# Designing a nanobody against an OmpR/PhoB-type domain

The target was an OmpR/PhoB-type domain-containing protein from a Chloroflexota bacterium.

Target sequence: MAKRKTPQTRRKRKAKRLQAGGISLDLENRCVTKGKVTVRLTPKECALLQTFMKNGGAVLTRKFLMKEVWDTDWTEDTRTLDVHVRWLREKIEDNPSKPVYLRTVRGVGYRFEVPG

Starting nanobody, numbered sequentially along the chain: QVQLAESGGGLVQPGGSLRLSCSASGGDFDGMDFGWYRQAPGKQRELVASIAIARLGETNYADSVKGRFTISRDNVEKRVYLEMNNLKPEDTAVYYCNAISREGEYWGQGTQVTVSS

All structures and binding effects described here were computed, and none was measured.

## The CDR loops and the target's helices

In the first trial, making Ile53Asp in the binder raised predicted binding. Ile53, in CDR2, had no stable target contact, whereas the aspartate lay near the like-charged target Glu90. Binder Glu105 also came near target Asp77, and binder Ile100 lost its packing against target Trp87. These contacts did not explain the gain, but the variant became the working design.

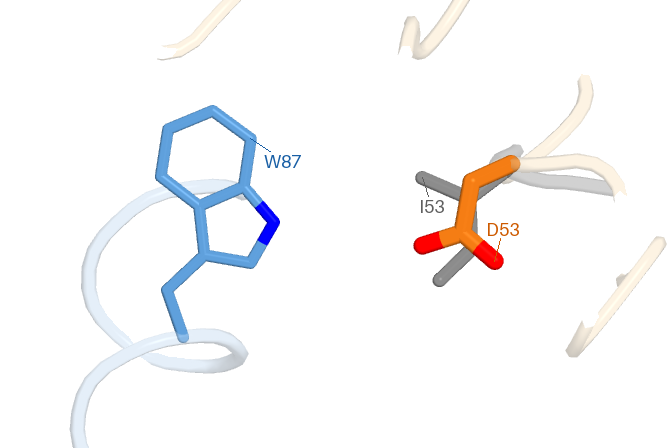
Ile53Asp is shown with target Trp87, the old side chain in gray, the new in orange and the target residue in blue. The close-ups each come from a single predicted structure, whose polar contacts are dashed; some don't hold up in repeat predictions, and the text doesn't count them.

Carrying Arg102Asp, the binder was predicted to bind far less readily than the working design. In CDR3, Arg102 had rested against target Thr42 and Trp87 and formed a salt bridge with Glu45, despite the target's positive Lys91 nearby. The variant could not be placed reliably, perhaps because a short acid supplied little packing and repelled Glu45.

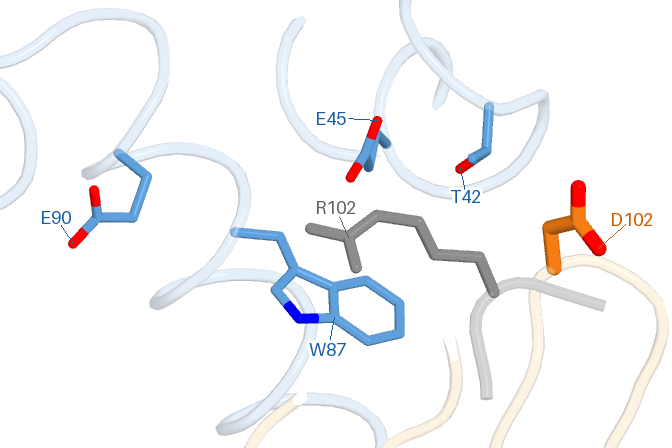
Arg102Asp is shown with target Thr42, Glu45, Trp87 and Glu90.

The modelled interaction suffered greatly with Ser50Phe. The small CDR2 serine had sat against target Arg79, and no dependable binding arrangement emerged without it. A phenyl ring probably left too little room for that arginine.

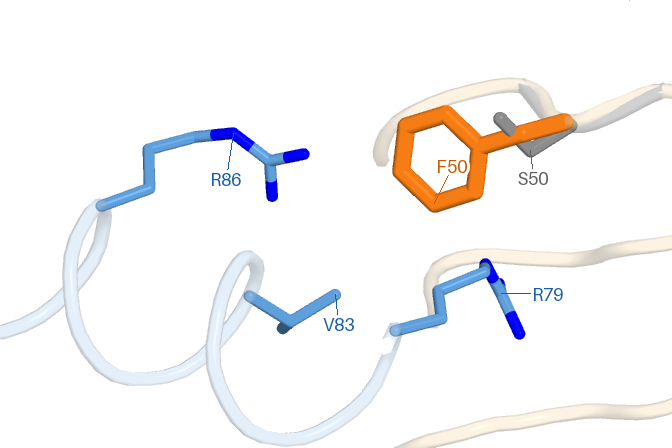
Ser50Phe is overlaid on the earlier pose, with target Arg79, Val83 and Arg86.

The predicted consequence of Ile100Val was weakened binding. This CDR3 isoleucine had touched target Arg79, Thr80 and Val83. Valine, one carbon smaller, exchanged Arg79 for Trp87, while binder Asp33 lost its backbone hydrogen bond with Arg79. A looser hold on that arginine may have been the cost.

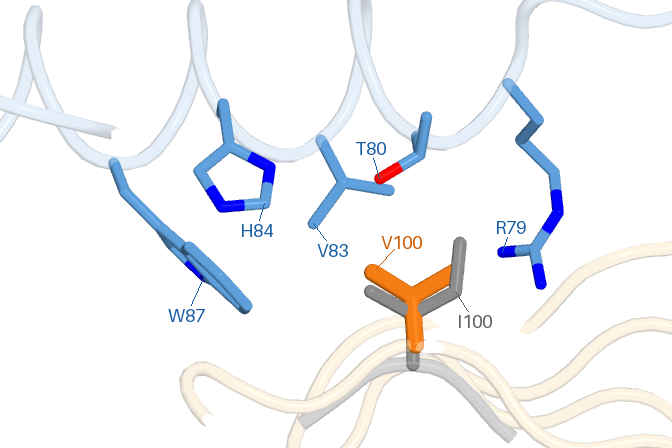
Ile100Val is shown with target Arg79, Thr80, Val83, His84 and Trp87.

With Arg102Leu in place, the binder was expected to bind much worse. Leucine could not reproduce arginine's salt bridge to target Glu45, and no convincing complex formed. Hydrophobicity alone apparently did not satisfy the surface around target Thr42 and Trp87.

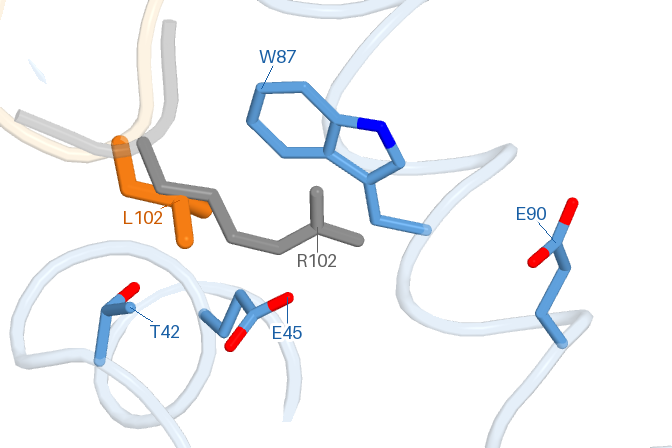
Arg102Leu is shown with target Thr42, Glu45, Trp87 and Glu90.

Making Gly35Leu sent predicted binding sharply down. Gly35, in CDR1, had only grazed target Arg79, yet the variant had no reliable placement. Having no side chain, glycine may have contributed mainly by leaving space.

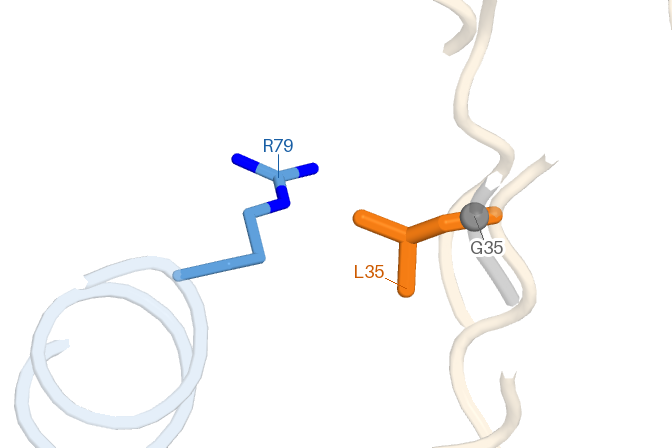
Gly35Leu is shown with target Arg79.

Given Arg102Ile, the binder was modelled as binding less readily. Isoleucine kept the packing against target Thr42 and Trp87 but lost the Glu45 salt bridge, a likely part of the penalty. Two potential repulsions disappeared, between position 102 and target Lys91 and between binder Asp53 and target Glu90, without compensating. The contacts did not reveal why isoleucine was tolerated better than leucine.

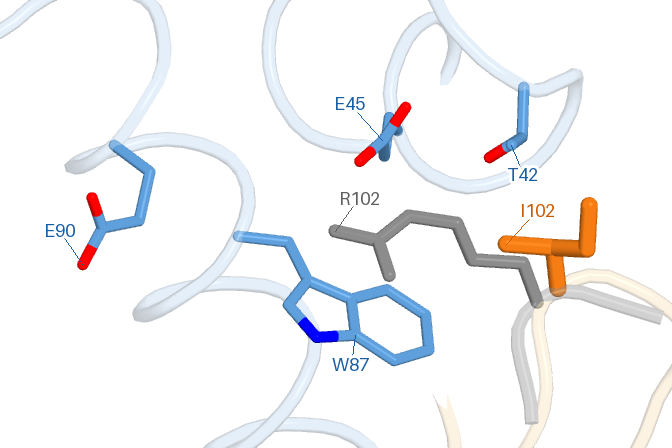
Arg102Ile is shown with target Thr42, Glu45, Trp87 and Glu90.

The computed interaction was essentially unaffected by Phe34Glu. Both residues at this CDR1 position made a backbone hydrogen bond with target Arg79, which may explain why such different side chains performed alike. Binder Gln44 gained a hydrogen bond to target Glu76 without evident benefit, and the edit was not kept.

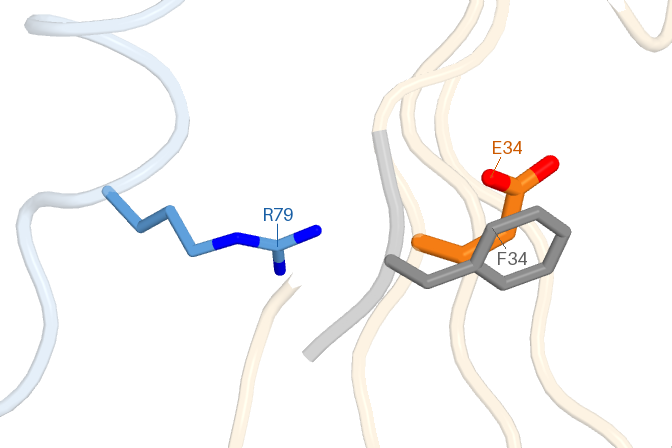
Phe34Glu is shown with target Arg79.

Arg102Tyr resulted in weaker predicted binding. Tyrosine retained contact with target Thr42 but lost both the Trp87 packing and the Glu45 salt bridge, suggesting that a rigid, neutral ring substituted poorly for a long, flexible cation. Binder Asp53 again ceased to lie near target Glu90.

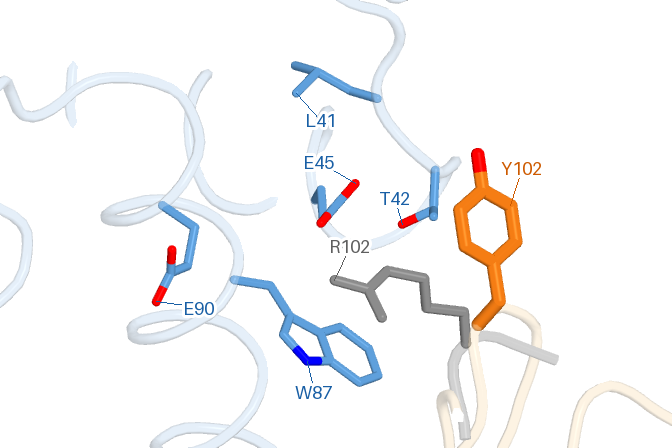
Arg102Tyr is shown with target Leu41, Thr42, Glu45, Trp87 and Glu90.

## Around target Arg79 and Val83

When Ile100Trp was made, computed binding fell steeply. Isoleucine's fit against target Arg79, Thr80 and Val83 gave way to an uncertain complex, possibly because the indole was too bulky. Together with the valine trial, this suggested a narrow size preference.

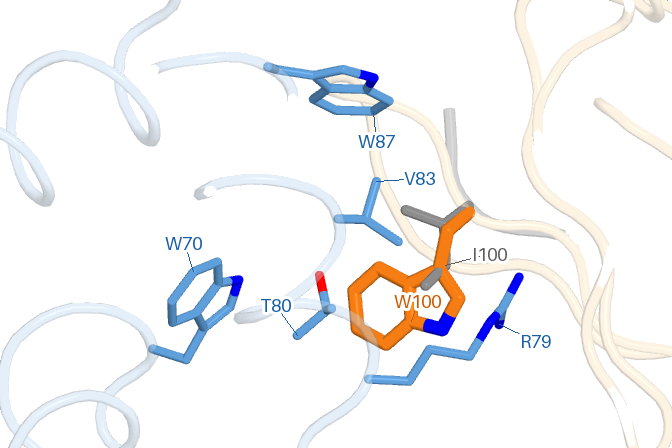
Ile100Trp is overlaid on the earlier pose, with target Trp70, Arg79, Thr80, Val83 and Trp87.

Bearing Asp33Glu, the binder was predicted to engage the target less readily. In CDR1, Asp33 had packed against target Val83, paired with Arg86 and made a backbone hydrogen bond with Arg79. Glutamate kept the first two contacts and replaced the third with a salt bridge. Binder Ile100 also regained target Trp87, and binder Asp53 was no longer near target Glu90. These seemingly helpful changes left the decline unexplained.

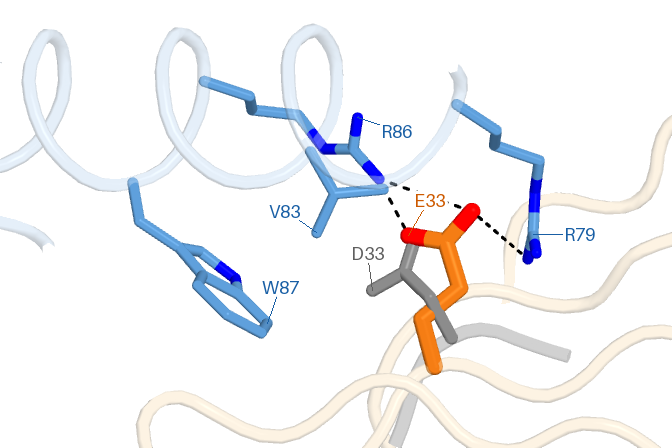
Asp33Glu is shown with target Arg79, Val83, Arg86 and Trp87.

The predicted interaction with the Asn98Tyr variant suffered badly. Asn98, in CDR3, had hydrogen-bonded to target Arg79, and the variant found no trustworthy orientation. A compact amide can accept a hydrogen bond from arginine in a space that tyrosine probably overfilled.

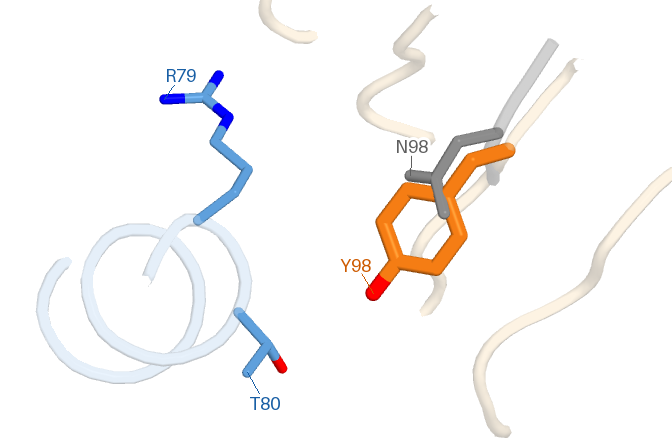
Asn98Tyr is shown with target Arg79 and Thr80.

The consequence of Asp33Tyr was stronger predicted binding. Position 33 gave up its hydrogen bond with target Arg79 and salt bridge with Arg86, and instead lay against Val83, Arg86 and Trp87. Meanwhile, binder Glu58 took over the pairing with Arg86. The ring plausibly covered more hydrophobic surface while the arginine still had a charged partner. This edit joined Ile53Asp in the working design.

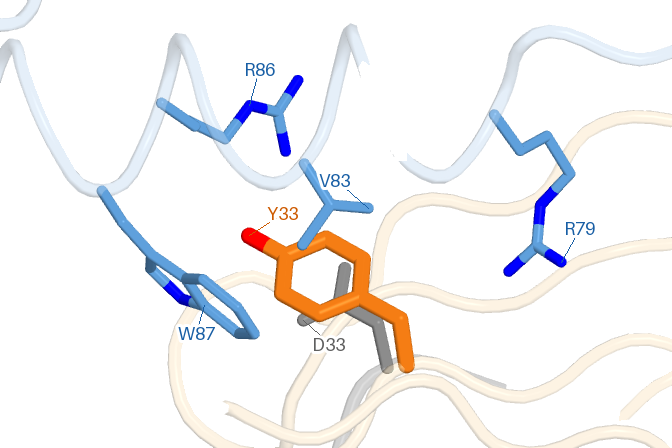
Asp33Tyr is shown with target Arg79, Val83, Arg86 and Trp87.

## Along the helix from target Trp87 to Arg79

With Ser101Ala in place, the binder was expected to bind better. Both serine and alanine at this CDR3 position only brushed target Trp87, so the contacts offered no explanation. Removing the hydroxyl may have influenced the loop's preferred shape. The edit was carried into the working design.

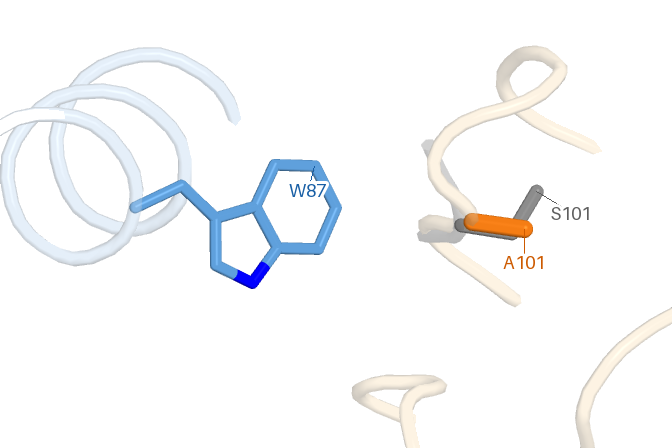
Ser101Ala is shown with target Trp87.

Making Tyr33Phe lowered predicted binding. Phenylalanine touched the same target residues as tyrosine: Val83, Arg86 and Trp87. Since the two differ only by a hydroxyl, that group appeared useful, although no specific contact accounted for its value.

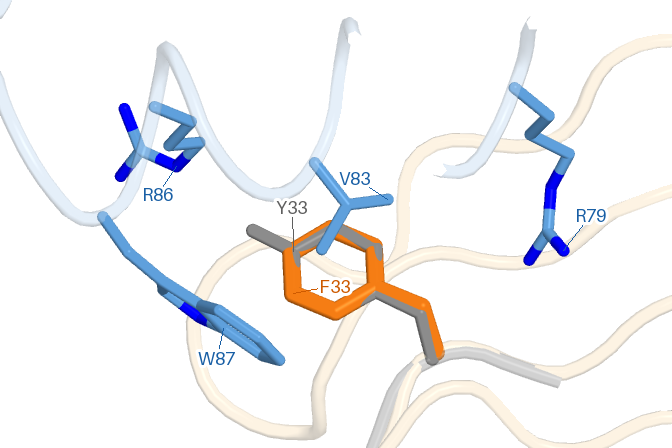
Tyr33Phe is shown with target Arg79, Val83, Arg86 and Trp87.

After Arg102Lys, the binder was computed to bind less readily. In the working design, Arg102 now paired with target Glu90. Lysine paired with target Glu45 instead, still touching Thr42 and Trp87 and remaining near Lys91. Positive charge alone therefore seemed insufficient, and arginine's flat guanidinium group may have fitted better.

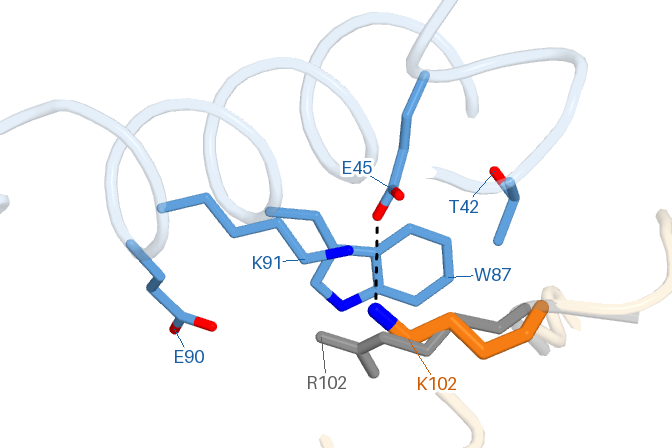
Arg102Lys is shown with target Thr42, Glu45, Trp87, Glu90 and Lys91.

When Asn98Tyr was tried on the updated working design, the modelled interaction again suffered severely. Asparagine had still been hydrogen-bonded to target Arg79, and its replacement left no credible complex. The edits at binder positions 33 and 101 had apparently not relaxed this constraint.

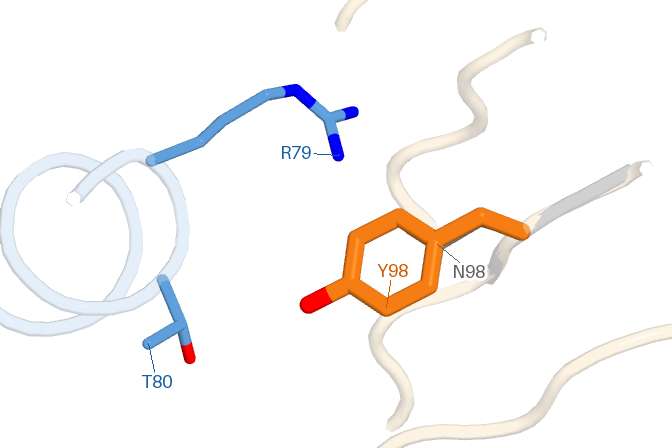
Asn98Tyr is overlaid on the earlier pose, with target Arg79 and Thr80.

## The interface as a whole

The best design was Ile53Asp + Asp33Tyr + Ser101Ala. It was predicted to bind far better than the starting nanobody, with moderate confidence in the modelled interface.

Final sequence: QVQLAESGGGLVQPGGSLRLSCSASGGDFDGMYFGWYRQAPGKQRELVASIADARLGETNYADSVKGRFTISRDNVEKRVYLEMNNLKPEDTAVYYCNAIAREGEYWGQGTQVTVSS

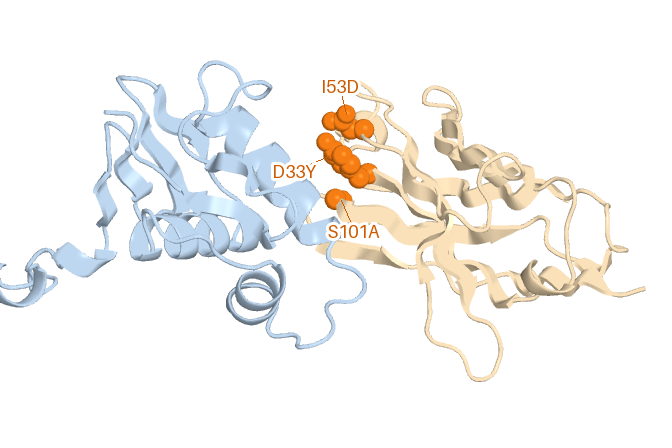
The final complex is shown with the target in pale blue, the binder in pale orange and the side chains changed by Ile53Asp + Asp33Tyr + Ser101Ala as orange spheres.

The predictions favored a binder that held target Arg79 closely without crowding it. That meant small binder residues at Gly35 and Ser50, a compact hydrogen-bonding partner at Asn98 and a medium-sized hydrophobic side chain at Ile100. Position 34 contributed a backbone hydrogen bond and tolerated glutamate.

Over target Val83, Arg86 and Trp87, they favored tyrosine at binder position 33, with binder Glu58 pairing with Arg86. Arginine was the best residue tried at binder position 102, combining packing against target Thr42 and Trp87 with a salt bridge to a nearby glutamate. Binder Asp53 and Ala101 were preferred for unclear reasons. Binder Tyr37, Gln44, Leu47 and Arg55 contacted target Asp77, Trp74, Arg79 and Glu90, respectively, but were never varied.

The edits to avoid, on these predictions, were those that added bulk around target Arg79, shortened binder Ile100, removed the hydroxyl of binder Tyr33 or replaced binder Arg102.